Designing a minibinder for RPB4

The binder covers a mostly helical surface of RPB4, a subunit of RNA polymerase II, where aliphatic and aromatic side chains lie among polar and charged ones.

Target sequence: MIFLVEFENSETLLNSEVHMLLEHRKQQNESAEEEQELSEVFMKTLNYTSRFSRFKNRETIASVRSLLLQKKFHRFELACLANLCPETADEGKALIPSLEGRFEEEELQQILDAIQTKRSFQ

The starting binder, 70 residues long: SLKKLFNKAARAVKKEIKEAGKRSFRRVLAAGTLLISNQAQLLLNGDDDDDDLDLEGFDEFFDYVDKYSQ

This is the structural model for those sequences.
């Protein structure tokens, strides 16, 4: 699996991507002849991202990133939106204050609705 | 560097937690985006030794999430 290659062009990883990458590393460790103990930091990060992952598969993640990359989001804004999946433009702006004044409310709402649609079909 | 980005994210999360409470839970999660991303990259690159990392913010984040998510 070439997860790292697909994520190398992203400066900020989503919770769903972190979970997939760390789960893959954990499985590699379990298959190794000399299994090493995974650190508390590793396990806390894996468990958190498992709990707060919003996307189930690589195809959905790529679709959401493709959608958001067509817009003028900063990279951290893109990752925050994908991680939190706010339902309304008002919530999005409350979570990510740097969005304020940069998008029409209807445009932001349409983007957020599109994310929810992609989540429903995964 | 990745260590510098992690430490900056850790300080941002500590600030959000200080000002939060249950009402601002999702805002703390939003701030955690950078912390989690940078920590994951450190873990995957093998650069996660403790010498230069501000692990206080990392620990506070998970303590906060445990307290206010359940």
């Amino acid at each position: 699996m070439i997860f790292l290659v697909e994520f190398e062009n992203s400066e900020t990883l989503l919770n769903s991507e972190v979970h997939m990458l760390l789960e893959h590393r954990k499985q590699q460790n379990e298959s190794a002849e000399e299994e090493q103990e995974l650190s508390e930091v590793f396990m806390k990060t894996l468990n958190y991202t498992s709990r707060f992952s919003r996307f189930k598969n690589r195809e959905t993640i790529a679709s959401v990133r493709s959608l958001l990359l067509q817009k003028k989001f900063h990279r951290f804004e893109l990752a925050c939106l994908a991680n939190l999946c706010p339902e309304t433009a008002d919530e999005g702006k409350a979570l990510i204050p740097s969005l304020e004044g940069r998008f029409e409310e209807e445009e932001l709402q349409q983007i957020l609705d599109a994310i929810q649609t992609k989540r429903s079909f995964q | 560097s990745l260590k510098k980005l992690f430490n900056k994210a850790a300080r941002a999360v500590k600030k959000e937690i200080k000002e939060a409470g249950k009402r601002s839970f999702r805002r703390v999660l939003a701030a955690g985006t950078l912390l989690i991303s940078n920590q994951a990259q450190l873990l995957l690159n093998g650069d996660d030794d403790d010498d230069d990392l501000d692990l206080e913010g990392f620990d506070e984040f998970f303590d906060y999430v445990d307290k206010y998510s359940q």

Every structure and effect here comes from computer prediction, with no experimental confirmation. The binder makes contact mainly through its second and third helices. Each variant adds mutations to the incumbent, the best design so far, and they are carried forward only if the variant takes its place.

Problem: What does T33I/F58Y do to the binder's predicted affinity?

Solution: Nothing meaningful. On helix 2, I33 stays against target A79 and C80 but cannot keep threonine's hydrogen bond to N83. On helix 3, Y58 adds hydrogen bonds to target T45 and the V41 backbone. Loss and gain may cancel.

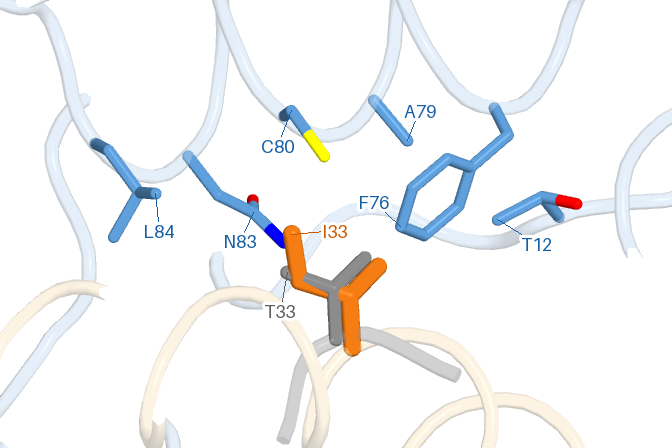
T33I near target A79, C80 and N83, with the old side chain gray, the new one orange and target residues blue. In every panel, a dashed line is a polar contact in that particular model; the discussion ignores those that don't recur across predictions.

Problem: Would R26A/L34N/I36Y/Q41R be a step backward?

Solution: Yes, predicted binding worsens greatly. The variant finds no reliable placement, so its contacts are unknown. In the incumbent, R26 forms a salt bridge with target E91, while I36 nestles among target V18, T45 and Y48. Alanine cannot form that bridge and tyrosine may be too bulky, but neither effect is isolated.

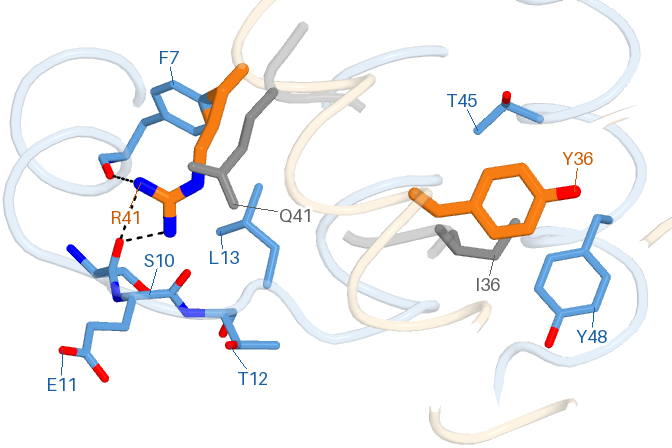
I36Y and Q41R with target E11, L13, T45 and Y48.

Problem: Is N38S/Q41K/F62L/S69A favourable or unfavourable for binding?

Solution: Favourable in the prediction, making this the incumbent. K41 keeps the contact with target L13 and adds a hydrogen bond to the E11 backbone. L62 meets target K44 and Y48 as phenylalanine did, and binder D59 gains a salt bridge to K44. These gains may outweigh the hydrogen bond from S69 to target R51, now lost. Position 38 has no lasting contact either way.

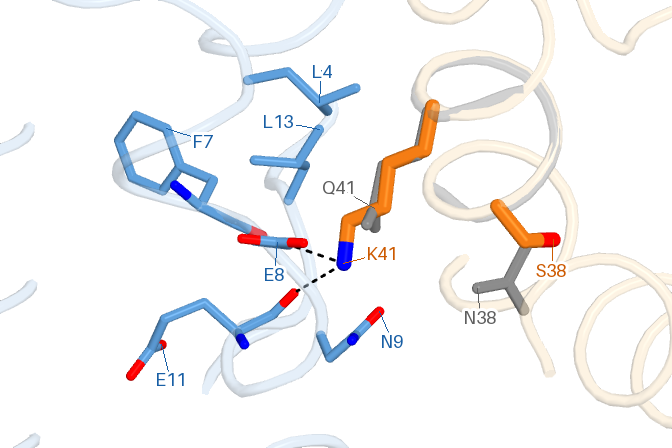
Q41K and N38S with target E8, E11 and L13.

Problem: Evaluate the effect of I36K/D59Q on affinity.

Solution: Predicted affinity decreases sharply. K36 still meets target Y48 but loses V18, and Q59 gives up the salt bridge to target K44. A charge in a greasy site is probably costly, though the broken bridge may contribute.

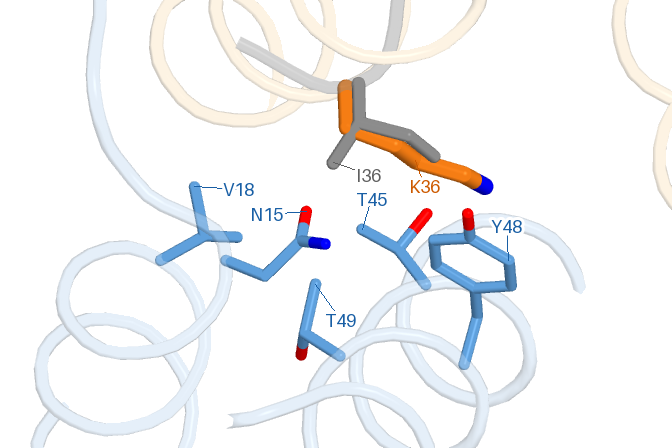
I36K with target V18, T45 and Y48.

Problem: If built, would R27K/V65Y beat the incumbent?

Solution: Probably not; it is predicted to fall short. R27 rests against target P97, whereas K27 only grazes A94 and L95. Y65 retains valine's contacts with target Y48 and F52 and adds R51. The contacts offer no clear explanation for the drop.

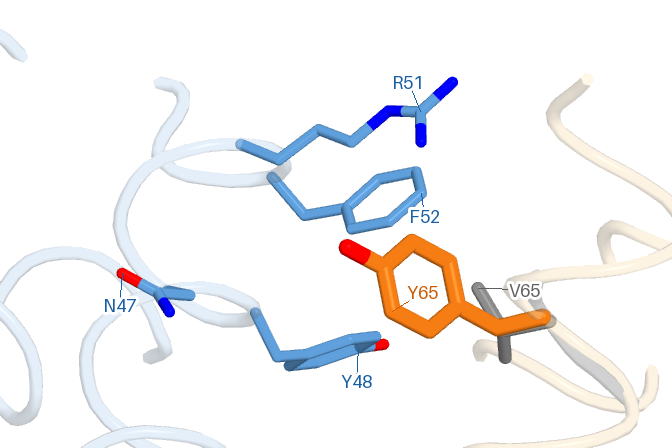
V65Y with target Y48, R51 and F52.

Problem: What does A12F/L62F do to affinity?

Solution: Predicted affinity holds steady. F12, on helix 1, only brushes target F76. F62 covers target K44 and Y48 just as leucine does, suggesting that either suits this spot, although binder D59 loses its salt bridge.

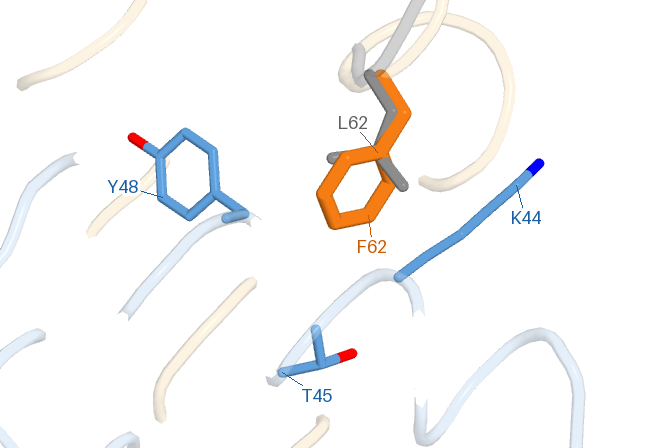
L62F with target K44, T45 and Y48.

Problem: Would R26D/S37Q set the binder back?

Solution: Yes, modelled binding worsens. Q37 preserves serine's contacts with target T12 and L13, including the backbone hydrogen bond. D26, however, loses the hydrogen bond to the target's L84 backbone and puts a negative charge beside its former partner E91, making it the likelier cause.

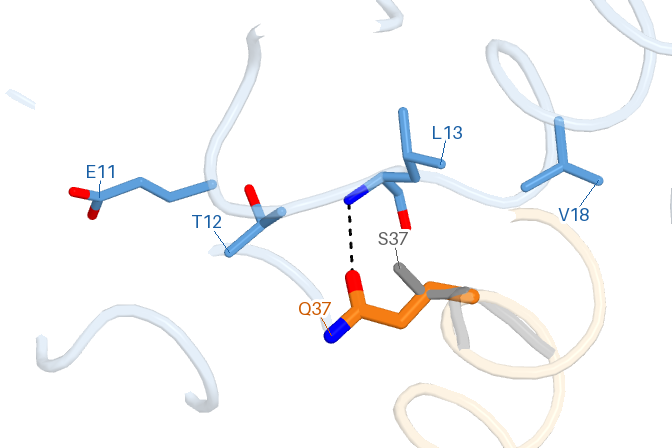
S37Q with target T12, L13 and V18.

Problem: State whether L34W/Q39F/K41V/L43W is favourable or unfavourable.

Solution: Unfavourable, as computed. W34 reaches target F3, L4 and F7, and F39 adds T45, but V41 loses the hydrogen bond to target E11. W43 trades target V41 and T45 for L22 and R25, while binder L44 loses its hold on those two. Tryptophan at 43 may be crowding its neighbour.

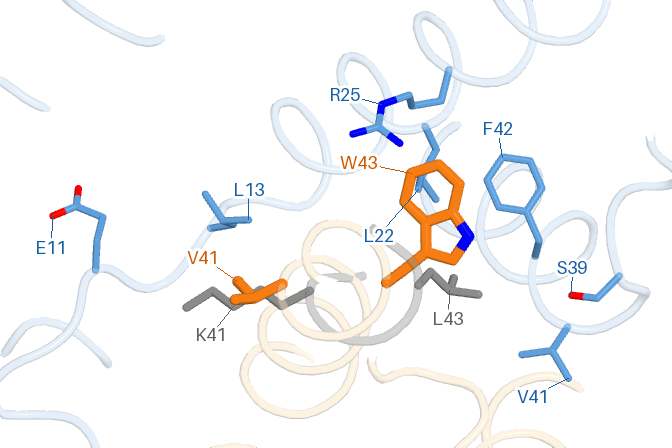
L43W and K41V with target L13, L22, R25 and F42.

Problem: Evaluate the effect of R26L/T33D on affinity.

Solution: Affinity is expected to decrease. L26 touches target L95 but forfeits arginine's links to L84 and E91. D33 hydrogen bonds to target N15 and Y48 yet leaves A79 and C80, and binder L29, A30 and L34 all lose hydrophobic contacts. The new bonds apparently do not cover these losses.

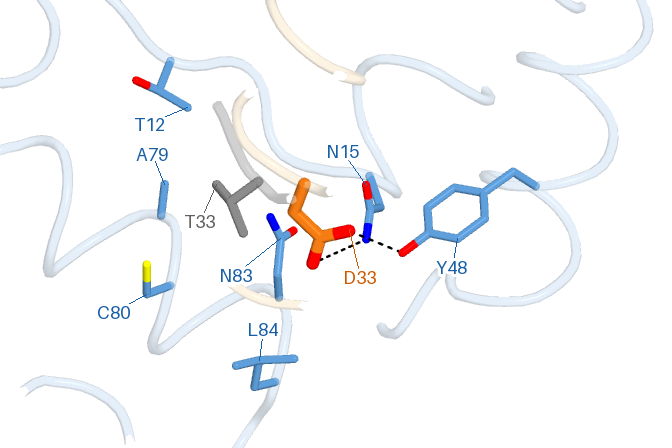
T33D with target N15, Y48, C80 and N83.

Problem: Would a Q39M/D48E variant outdo the incumbent?

Solution: Most likely yes, by the prediction, so it becomes the incumbent. M39 lies against target T45 as well as V41, and binder L43 gains target L22. In the binder's loop, E48 only skims target S39, as aspartate did. A flexible nonpolar side chain at 39 plausibly suits this hydrophobic patch, though the mutations are not tested apart.

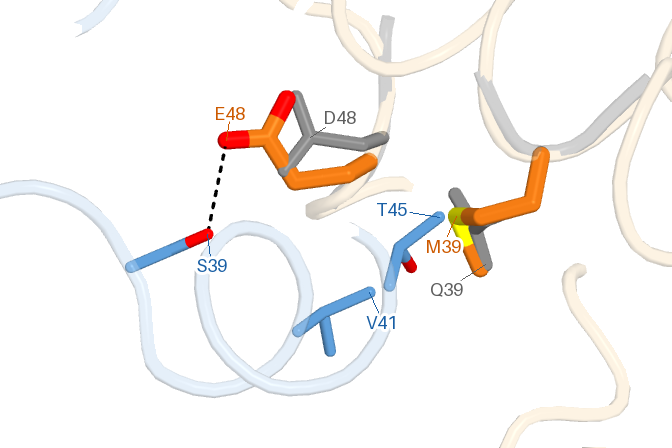
Q39M and D48E with target S39, V41 and T45.

Problem: What does R26H/L29K do to affinity?

Solution: It lowers predicted affinity. The shorter H26 keeps target L95 but reaches neither E91 nor L84. K29 loses target Y48 and brings a positive charge near R54, probably a poor exchange for leucine among aromatic rings.

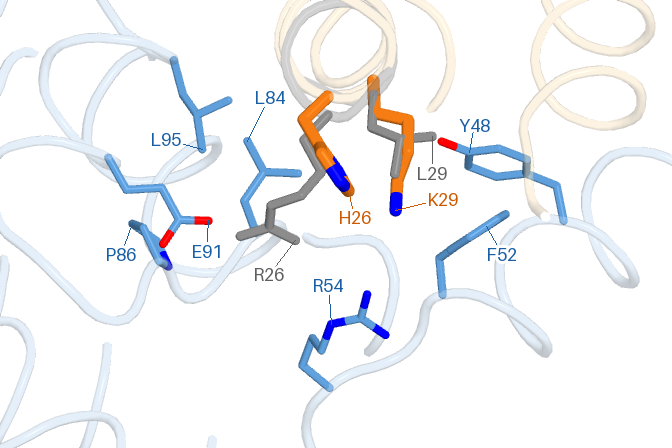
L29K and R26H with target Y48, F52, R54 and E91.

Problem: Would L29N/F61W be a step backward?

Solution: Yes, computed binding worsens. N29 hydrogen bonds to target Y48 but no longer nestles against it or F52. W61 leans on target Y48 as phenylalanine did. This again suggests that position 29 needs a hydrophobic side chain.

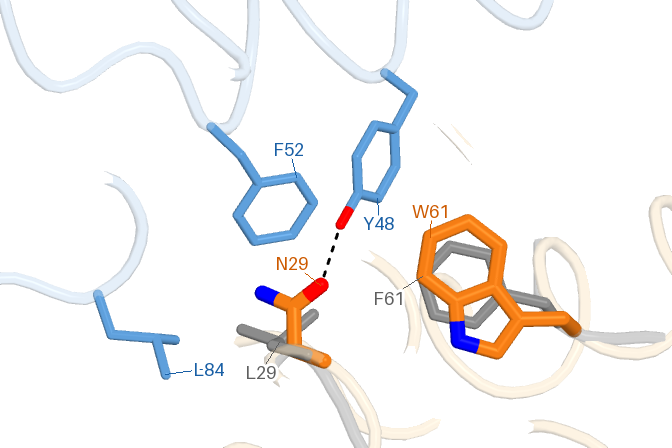
L29N and F61W with target Y48, F52 and L84.

Problem: Is A30Y/L43N/V65I/Q70Y favourable or unfavourable?

Solution: Strongly unfavourable in the prediction. L43 sits among target L22, V41, F42 and T45, of which polar N43 retains only F42. Y30 shifts from target L84 to C80 and I96, while positions 65 and 70 keep their partners. Losing leucine's nonpolar fit is a likely cause, though the bulk at 30 may contribute.

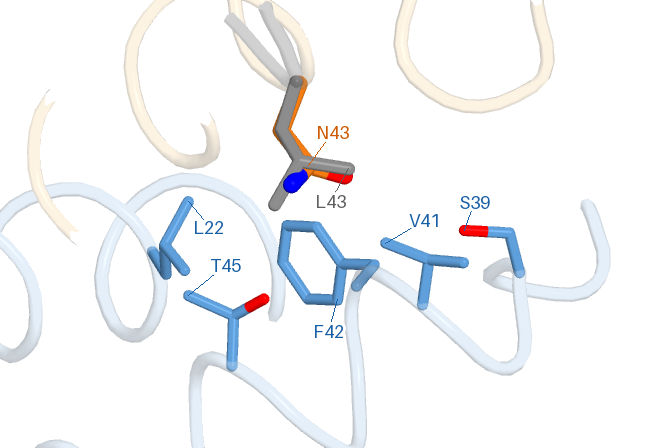
L43N with target L22, V41, F42 and T45.

Problem: Evaluate the effect of K41R/L62G on affinity.

Solution: No discernible effect is predicted. R41 keeps target L13 and the backbone hydrogen bond to E11, losing one to E8. G62 gives up target K44 and Y48, but binder F58 now meets V41 and K44, perhaps compensating.

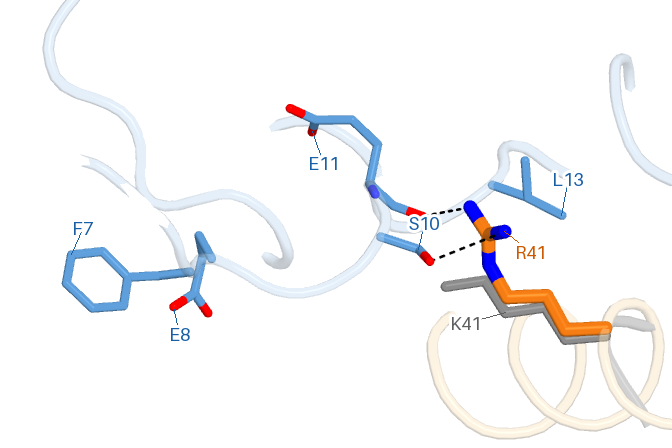
K41R with target E8, E11 and L13.

Problem: If built, would I17V/L34Q beat the incumbent?

Solution: Most likely yes; it is predicted to bind better and becomes the incumbent. Position 17, on helix 1, stays off the interface, and Q34 only grazes target T12 and F76, where leucine rested on F76. Binder F25 and F58 gain target F52 and V41 respectively, but losing variants show these contacts too, so the improvement is unexplained.

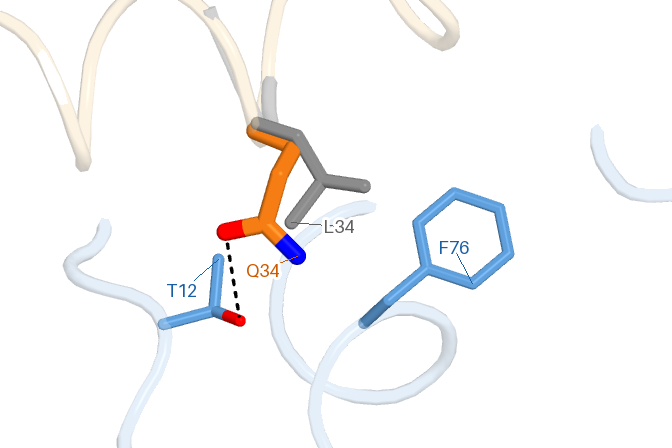
L34Q with target T12 and F76.

Problem: What does Q34L/K41L do to affinity?

Solution: Nothing meaningful, as modelled. L34 settles against target T12 and F76, while L41 keeps target L13 without the hydrogen bond to E11. Either the changes offset each other or neither matters much.

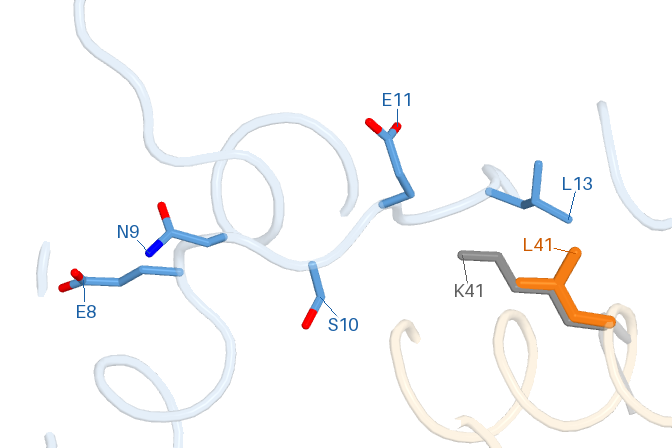
K41L with target E11 and L13.

Problem: Would F58Q/D66E set the binder back?

Solution: No, the prediction is more like standing still. Q58 swaps contact with target V41 for a hydrogen bond to T45, and the longer E66 forms a salt bridge with target R51. This part of helix 3 seems to accept polar substitutes.

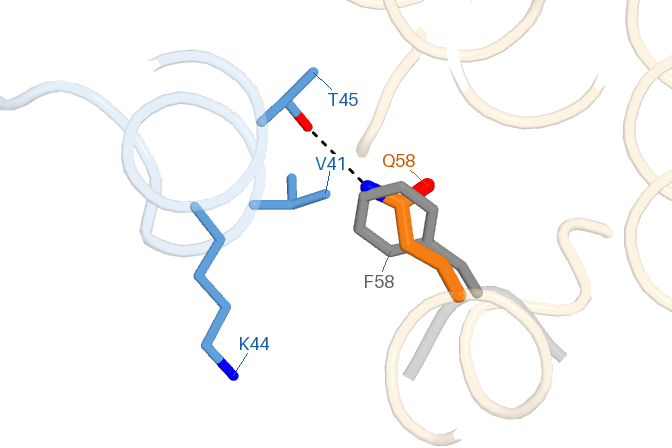
F58Q with target V41, K44 and T45.

Problem: State whether L2V/R26L/S37N/N45D is favourable or unfavourable.

Solution: It is predicted to be unfavourable. Positions 2 and 45 are off the interface, and N37 keeps serine's contacts. L26 again loses target E91 and L84, while binder T33 loses its hydrogen bond to target N83 and I36 slips from V18. Removing arginine is the likeliest cause.

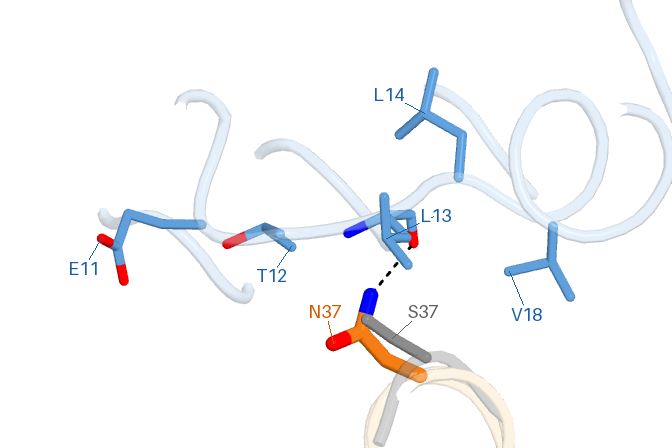
S37N with target T12, L13 and V18.

The best design combines N38S/Q41K/F62L/S69A, Q39M/D48E and I17V/L34Q. Its interface is modelled with confidence, and it is predicted to bind far better than the starting binder.

Final sequence: SLKKLFNKAARAVKKEVKEAGKRSFRRVLAAGTQLISSMAKLLLNGDEDDDDLDLEGFDEFLDYVDKYAQ

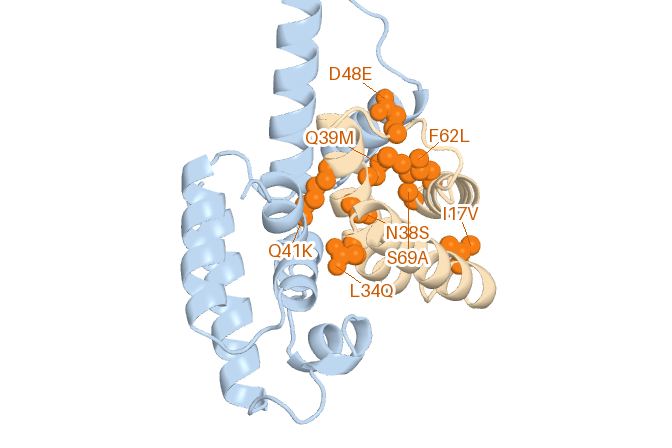
The final complex, with the target pale blue, the binder pale orange and side chains that differ from the start as orange spheres.

The predictions favour an interface carried by helix 2, with aliphatic side chains of moderate size: L29 against target Y48, F52 and L84, I36 against V18 and Y48, and L43 among L22, V41, F42 and T45. Methionine at 39, beside target V41, appears to suit the same surface. They also favour arginine at 26, which reaches target E91 and the L84 backbone; every variant replacing it falls behind, although always with other mutations present.

Position 33 accepts threonine or isoleucine against target A79 and C80. Positions 34, 41, 58 and 62 look more forgiving, each taking chemically different side chains in variants that hold level. The predictions argue against charged or polar residues at 29, 36 and 43, large aromatics at 36 and 43, and an acid facing target E91.